# Supplementary Note: Point mutations in an antibody Fv modelled on an LpdD-like chaperone-like protein

## The starting design and how it sat

The target was the LpdD-like chaperone-like domain-containing protein from *Ammoniphilus oxalaticus*; the chain used may be one domain of it. The binder was an antibody Fv, made of a VH and a VL chain. Residues are numbered sequentially along each chain as shown.

Target: MVFDVQKLGDDYVFVITGGKAHIGASATAYYYEDQLQVEGVALPRHKEWELARELALQAAEQLGVTVTVVMGIHVDQASREMIDSIIVFVRQEMNRQLVKVGNASS

Starting design: VH: QVQLVESGPGLVQPSQSLSITCTVSGFILAYANIHWVRQSPGKGLEWLGVITFDGEKHYNAAFISRLSITKDNSKSQVFFKMNSLQPNDTAVYYCDRSHTQRRPLDYWGQGTLVTVSA VL: DVLMTQSPLSLPVSLGDQASISCRSSQTLLDSDGNNYLEWYLQKPGQSPKLLIYKASNRYYGVPDRFSGSGSGTDFTLKISRVEAEDLGVYYCFQSLQYPRTFGGGTKLEIK

In silico complex, binder last:
Amino acid sequence: MVFDVQKLGDDYVFVITGGKAHIGASATAYYYEDQLQVEGVALPRHKEWELARELALQAAEQLGVTVTVVMGIHVDQASREMIDSIIVFVRQEMNRQLVKVGNASS
Amino acid sequence: QVQLVESGPGLVQPSQSLSITCTVSGFILAYANIHWVRQSPGKGLEWLGVITFDGEKHYNAAFISRLSITKDNSKSQVFFKMNSLQPNDTAVYYCDRSHTQRRPLDYWGQGTLVTVSA
Amino acid sequence: DVLMTQSPLSLPVSLGDQASISCRSSQTLLDSDGNNYLEWYLQKPGQSPKLLIYKASNRYYGVPDRFSGSGSGTDFTLKISRVEAEDLGVYYCFQSLQYPRTFGGGTKLEIK
């Protein structure tokens, strides 16, 4: 599992890949008129889109900037247990990255 | 609808401690930095300190010996304590929010007046 | 600590005038990321301060375009192209580059 974190001006892009990686979903969360919004593309199964959306909203709320999450996780014949473990790991790693980003600038 | 509300004692006797609670709503406290600022007629706005989203603290050096900021994320509350108050600590005390990367103090409480009797 | 010095302390104006407020910092506010970490706040009578400008020149949501911020490094200016009654109050600059955060002393915008 790889988290690639890119700064784009003041904003962030998180690229989250695993297994036979290809783009499966993207989500962009942003503030418009001081309200948090999210837009996305659901090329993959429903679960990848839901996780990408969740992570983009979390990151944008915490960082206060526009955040795009691009997710491509594909594991051939993954068990339900493996999928759940991947989701838990991805959520934990996002938390870790947000702490790292939050502490670096101040 | 982001909101911060300070609750303090109003009047404090000299050399006593000040405790103020900042109660927040409309955002997740665990994701935010909460700053404390006071305003007095003689000194304008003074930044006192911050508790960051992950619980780290930074204090203004002038206050570090007598200032403590803590929080309880589950209660959406931040606690400000300052010891050894004197009359020149009379001020309106604010709690303020910032995001962890977007640094401005984008939401302020209404403030609570603390008067230290002479 | 970063010292923030505002001028003037008081700025009497007539409605419709242009107003210009200066803020100087004792150290550069330009960070290695290319941003100037300088904010402007307005405190209207009886209210808490409200964010107007962040990163020297960006208007916060809901702030009219008659407000503009400029400057870089140690010298910053807030301009109001045509002062309205709702603009009266005390303007503060604030640096968010480093801890401790610090405010300027304020500029009171008042009629006449």

No structure or binding effect in this note was measured: all were computed with a structure prediction model, and whether any of these designs really binds is unknown.

In the starting model, the Fv sat over two helical stretches of the target, one around Q58 to L63 and the other around L98 to S105, and reached nearby loops at D10, D34, G64 and S106. VH did most of the work. In CDR-H1, Y31 lay against the target's Q58, E61 and Q62. In CDR-H2, F53 rested on Q62, V99 and G102, while D54 hydrogen-bonded to N103. CDR-H3 ran along the target from H99 to Y107, with T100, Q101 and R102 forming backbone-to-backbone hydrogen bonds to Q62 and L63. VL held the edge: K55 made a salt bridge with D10, N35 a hydrogen bond to D10, Y61 touched E33 and D34, and Y99 touched S106.

Each round below changed one residue of the running best, and a mutation was carried forward only if the result was predicted to bind more tightly.

## Round 1: VH R102->I

The mutation R102->I, in the middle of CDR-H3, was predicted to bind more weakly than the starting design, so R102 stayed. Arginine had rested on the target's G64 while its backbone paired with L63. Isoleucine kept both interactions and added contact with V65. Elsewhere, VH F53 lost its contact with G102, and VL Y60 gained a hydrogen bond to D34. The local contacts do not account for the loss; exchanging a long, charged side chain for a greasy one brought no predicted benefit here.

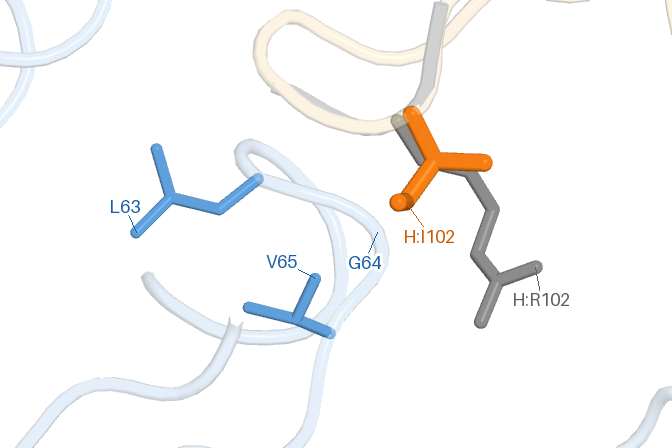
VH R102->I, with the old side chain in gray, the new one in orange and the target's L63, G64 and V65 in blue. Dashes in these pictures mark polar contacts in a single prediction; the discussion ignores those that don't recur across predictions.

## Round 2: VH Q101->G

Next to it in CDR-H3, Q101->G was predicted to bind more tightly, and it became the running best. This happened despite a long list of lost contacts. Glutamine had touched the target's Y12, L63 and V101, and its side chain had hydrogen-bonded to S105 and to the backbone of V101. Glycine has no side chain to do any of this, and its backbone now paired with G102 instead of L63. The neighbours shifted too: R102 moved from G64 to S105, and the side chain of R103 exchanged the backbone of S105 for that of G64. A plausible reading is that removing the bulk let the loop settle differently.

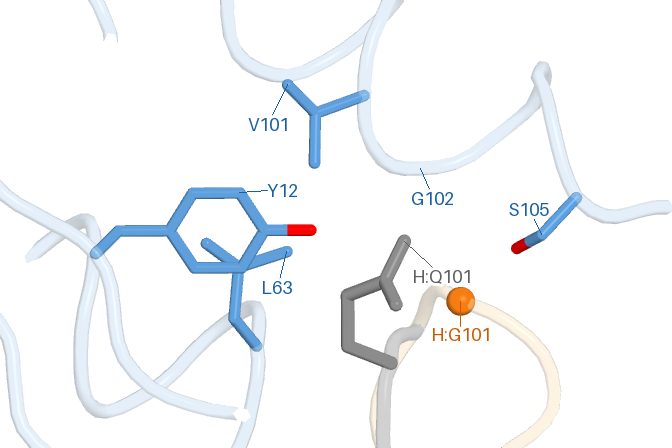
VH Q101->G, with the target's Y12, L63, V101, G102 and S105.

## Round 3: VH R102->Y

With G101 in place, R102->Y was predicted to bind more weakly than the running best and was dropped. Arginine had been touching S105. Tyrosine turned back to G64, and backbone pairing with L63 returned at positions 101 and 102. The price was paid partly elsewhere, since VH D54 lost its hydrogen bond to N103. That loss may have contributed, though the model does not isolate it.

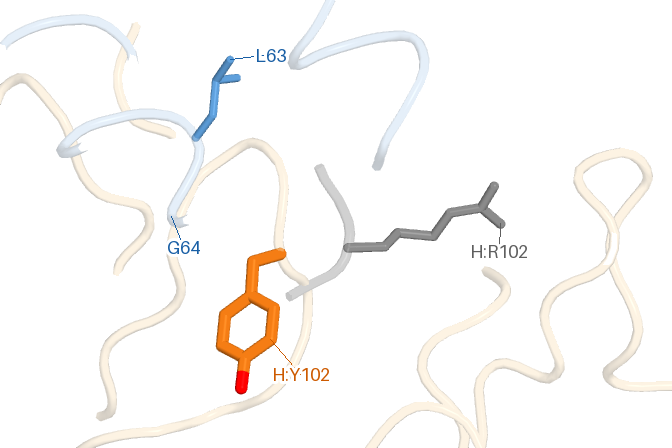
VH R102->Y, with the old binder laid onto the new pose and the target's L63 and G64 shown.

## Round 4: VH Y107->K

At the far end of CDR-H3, Y107->K was predicted to bind more tightly, and it was carried forward alongside G101. Tyrosine had packed against the target's D34 and hydrogen-bonded to it. Lysine replaced both with a salt bridge to the same residue. The likely reason is simple: a positive side chain suits an aspartate better than a neutral one.

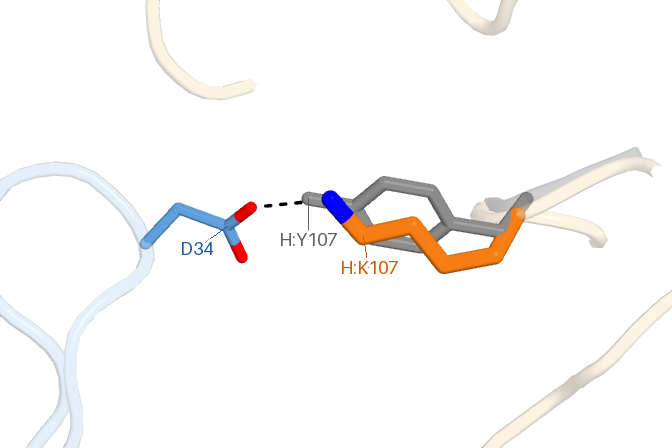
VH Y107->K, with the target's D34.

## Round 5: VH Y31->F

In CDR-H1, Y31->F removed only a hydroxyl group, yet the variant was predicted to bind more weakly than the running best. Y31 was kept. Both side chains touched the same three target residues, Q58, E61 and Q62, and no other contact changed. The contacts therefore offer no explanation.

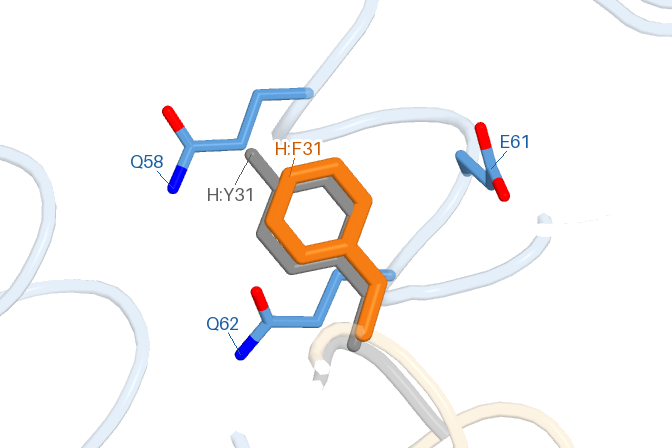
VH Y31->F, with the target's Q58, E61 and Q62.

## Round 6: VH Y31->K

The same position was then given a charge. Y31->K was predicted to bind far more weakly, and the running best stood. Lysine did form a salt bridge with the target's E61, but it no longer touched Q58. The neighbouring VH I28 also lost its packing on E61 and its backbone hydrogen bond to that residue. The new charge pair apparently did not make up for the contacts that went missing around it.

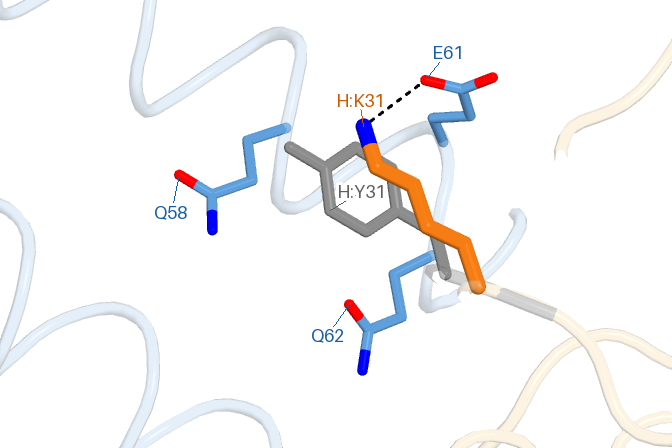
VH Y31->K, with the target's Q58, E61 and Q62.

## Round 7: VH Y31->W

A larger aromatic ring at this position, Y31->W, was predicted to bind about as tightly as the running best, which was retained. Tryptophan covered Q58, E61 and Q62 just as tyrosine had, while VH I28 lost its packing on E61. Extra aromatic size seemed to bring no net gain.

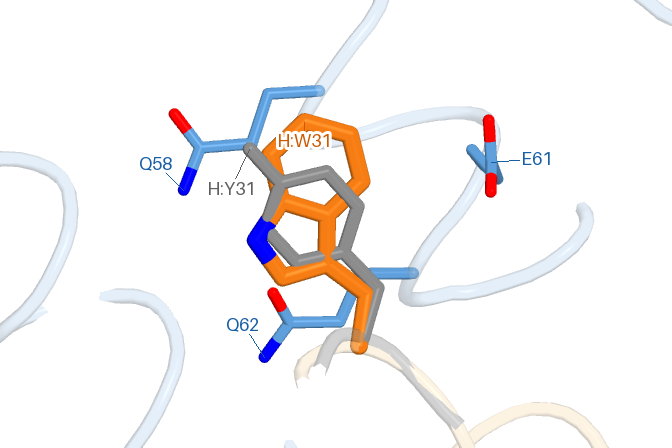
VH Y31->W, with the target's Q58, E61 and Q62.

## Round 8: VH I28->T

Also in CDR-H1, I28->T was predicted to bind more tightly and became the running best, joining G101 and K107. Isoleucine had packed on the target's E61 and hydrogen-bonded to it through its own backbone. Threonine kept the backbone bond and exchanged the greasy packing for a second hydrogen bond, from its side chain. A small polar group is probably a better partner for a charged glutamate than a purely hydrophobic one.

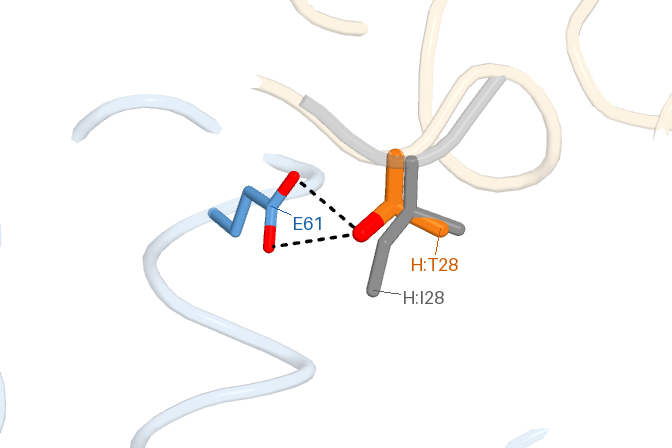
VH I28->T, with the target's E61.

## Round 9: VH T100->M

T100->M, in CDR-H3, was predicted to bind more weakly than the running best, so T100 remained. Threonine's side chain had hydrogen-bonded to the backbone of the target's Q62. Methionine lost that bond, kept the backbone pairing, and spread over Q62, L63, L98 and G102. Meanwhile VH F53 let go of Q62 and G102, and D54 let go of N103. The larger side chain may have gained its own contacts at the expense of CDR-H2.

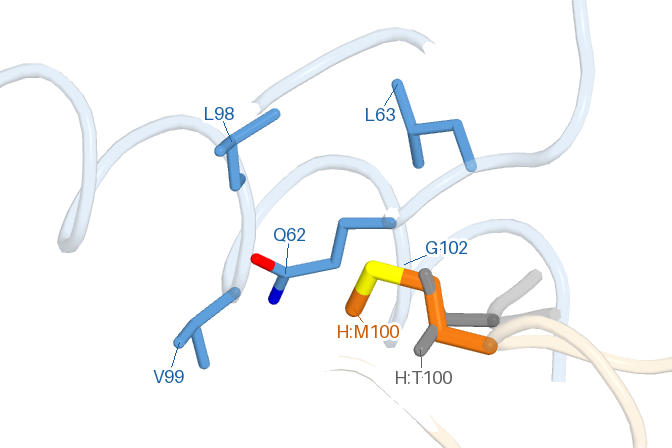
VH T100->M, with the target's Q62, L63, L98, V99 and G102.

## Round 10: VH F27->W

At the edge of CDR-H1, F27->W was predicted to bind more weakly, and F27 was kept. Both residues made only marginal contact with the target's E61, and nothing else changed. The contacts do not explain the result.

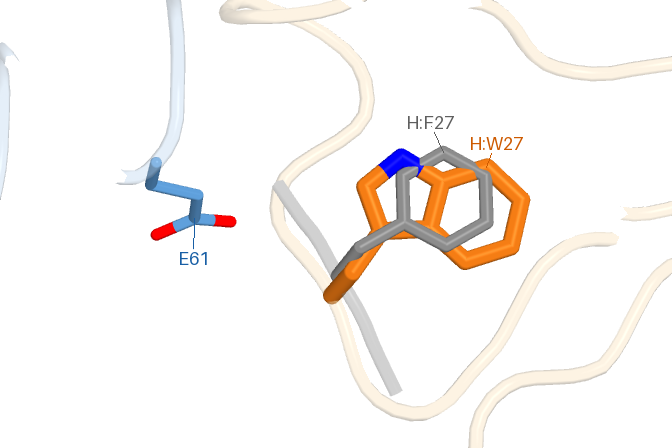
VH F27->W, with the target's E61.

## Round 11: VL R101->Q

In CDR-L3, R101->Q was predicted to bind about as tightly as the running best, which was left unchanged. The arginine side chain had hydrogen-bonded to the backbone of the target's S106; glutamine made no lasting contact with the target. VH R102 also lost a hydrogen bond to the backbone of S105. These bonds at the rim seemed to add little to the prediction.

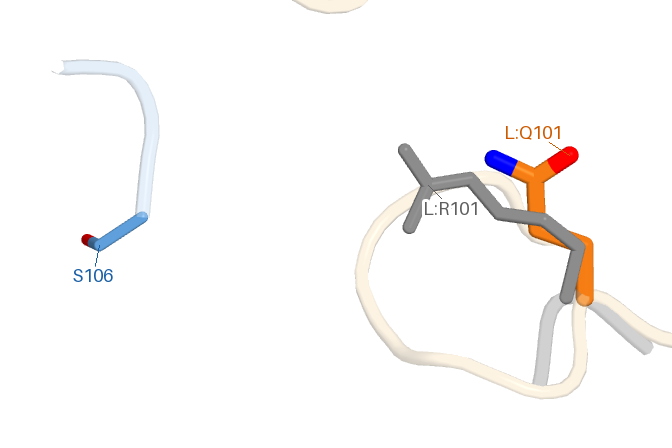
VL R101->Q, with the target's S106.

## Round 12: VH H99->V

H99->V, at the start of CDR-H3, was predicted to bind far more weakly, and H99 stayed. Histidine had touched the target's Y31, L63 and G64, and its side chain had hydrogen-bonded to the backbone of E61. Valine kept only G64. The damage spread: T100 lost its side-chain bond to the backbone of Q62, D54 its bond to N103, and F53 its contact with G102. Valine is smaller and cannot hydrogen-bond through its side chain, which fits the loss.

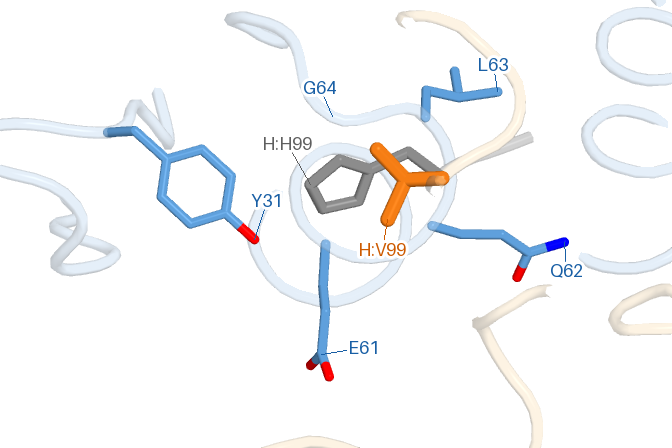
VH H99->V, with the target's Y31, E61, Q62, L63 and G64.

## Round 13: VL R101->N

A shorter polar residue at the same VL position, R101->N, also left predicted binding essentially level with the running best, and R101 remained. As with glutamine, the bond to the backbone of S106 disappeared and no steady contact replaced it. This supports the view that the arginine's contact was dispensable in the model.

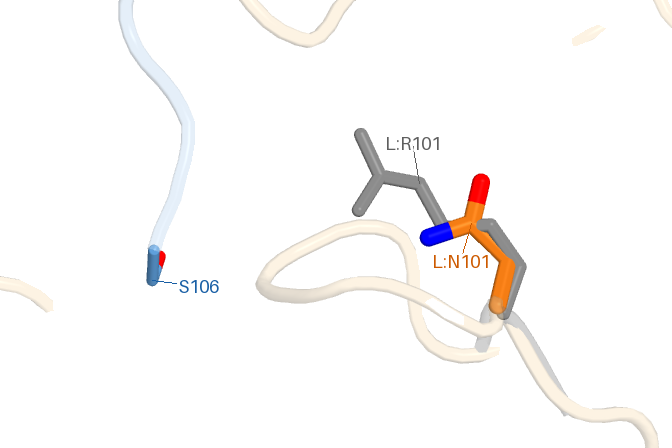
VL R101->N, with the target's S106.

## Round 14: VL Y99->F

Y99->F, also in CDR-L3, was predicted to bind no more and no less tightly than the running best, so Y99 was kept. Phenylalanine still packed on the target's S106 but lost the tyrosine side chain's hydrogen bond to that residue's backbone. That bond, too, appeared to count for little.

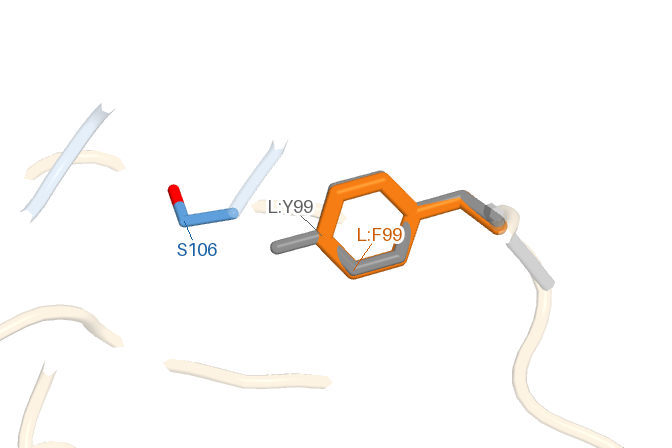
VL Y99->F, with the target's S106.

## Round 15: VH Y31->R

Back in CDR-H1, now with T28 beside it, Y31->R was predicted to bind about as tightly as the running best, which did not change. Arginine, unlike the earlier lysine, still reached Q58, E61 and Q62, and it added a salt bridge with E61. Keeping the full contact set may be why it avoided lysine's large loss, although the different neighbour at position 28 clouds the comparison.

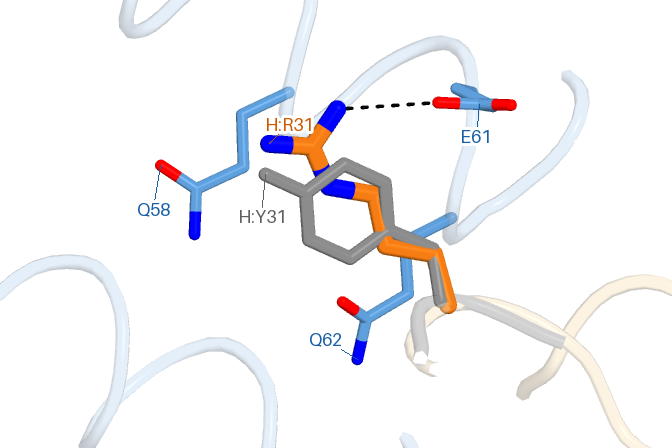
VH Y31->R, with the target's Q58, E61 and Q62.

## Round 16: VH T100->L

T100->L was predicted to bind more weakly than the running best and was set aside. Leucine, like methionine, lost the side-chain bond to the backbone of Q62, though it packed on Q62 and G102. F53 again lost Q62 and G102, and D54 again lost N103. The shared pattern suggests that a larger hydrophobic side chain fits poorly here.

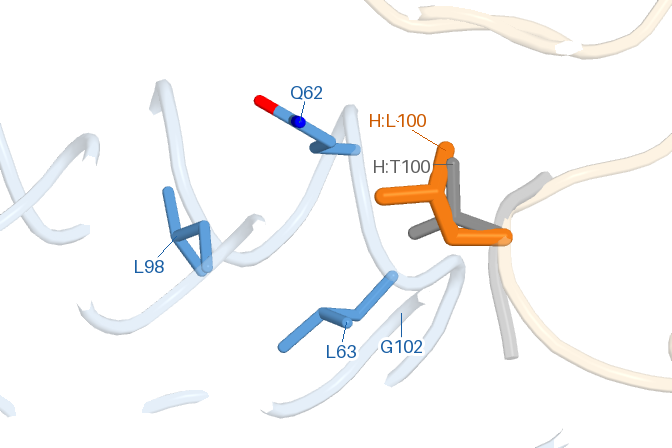
VH T100->L, with the target's Q62, L63, L98 and G102.

## Round 17: VH Y31->L

Y31->L was predicted to bind about as tightly as the running best, and Y31 was retained. Leucine touched the same Q58, E61 and Q62. Since it has neither ring nor hydroxyl, neither feature seemed essential in this background, which leaves the weaker result for phenylalanine unexplained.

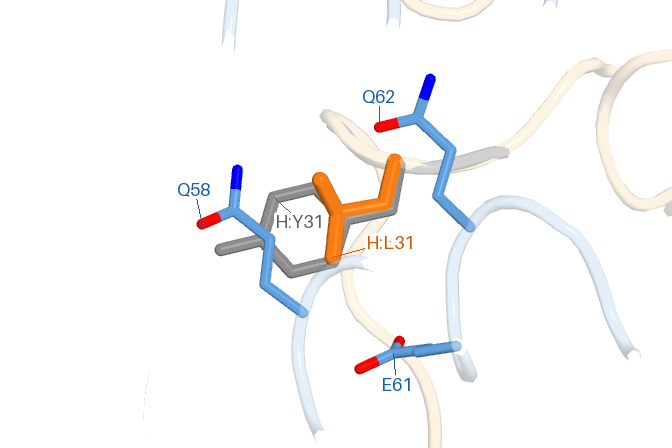
VH Y31->L, with the target's Q58, E61 and Q62.

## The overall best design

The overall best carried three VH mutations, Q101->G + Y107->K + I28->T, and an unchanged VL. It was predicted to bind far more tightly than the starting design, and each mutation had improved the prediction when added.

Final design: VH: QVQLVESGPGLVQPSQSLSITCTVSGFTLAYANIHWVRQSPGKGLEWLGVITFDGEKHYNAAFISRLSITKDNSKSQVFFKMNSLQPNDTAVYYCDRSHTGRRPLDKWGQGTLVTVSA VL: DVLMTQSPLSLPVSLGDQASISCRSSQTLLDSDGNNYLEWYLQKPGQSPKLLIYKASNRYYGVPDRFSGSGSGTDFTLKISRVEAEDLGVYYCFQSLQYPRTFGGGTKLEIK

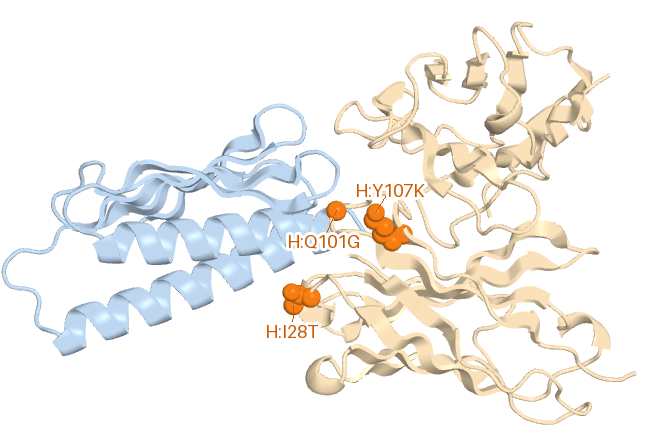
The whole final complex, with the target in pale blue, the binder in pale orange and the side chains that differ from the start as orange spheres.

## What this target wants from a binder

The predictions favor a VH-led interface in which CDR-H3 lies along Q62 to G64 and small, polar or charged side chains are matched closely to their partners. At position 99, histidine served well, touching Y31, L63 and G64 and bonding to the backbone of E61; valine, the only alternative tried, was far weaker. Position 100 favored threonine over the larger, hydrophobic methionine and leucine. Position 101 favored glycine over glutamine, even at the cost of direct contacts. Arginine at 102 outperformed isoleucine and tyrosine, though for no clear reason.

The acidic residues rewarded well-placed partners: lysine at VH 107 for D34, and threonine at VH 28 for E61. Charge alone was not enough, since lysine at VH 31 paired with E61 and still fared far worse. That position tolerated tryptophan, arginine and leucine, all of which covered Q58, E61 and Q62, but phenylalanine did so too and was weaker, so coverage is no guarantee. F27 was better left alone than enlarged to tryptophan.

VH D54 was never mutated, but its hydrogen bond to N103 vanished in four of the weaker variants, at positions 99, 100 (twice) and 102. Preserving it, along with the packing of F53, looks prudent. VL K55, which paired with D10, was also untested. By contrast, VL 99 and 101 near S106 tolerated the loss of their side-chain hydrogen bonds, so they offer freedom more than predicted affinity.

What the predictions advise against is bulky hydrophobic side chains at VH 100, loss of the histidine at VH 99, and judging a mutation by how many contacts it adds.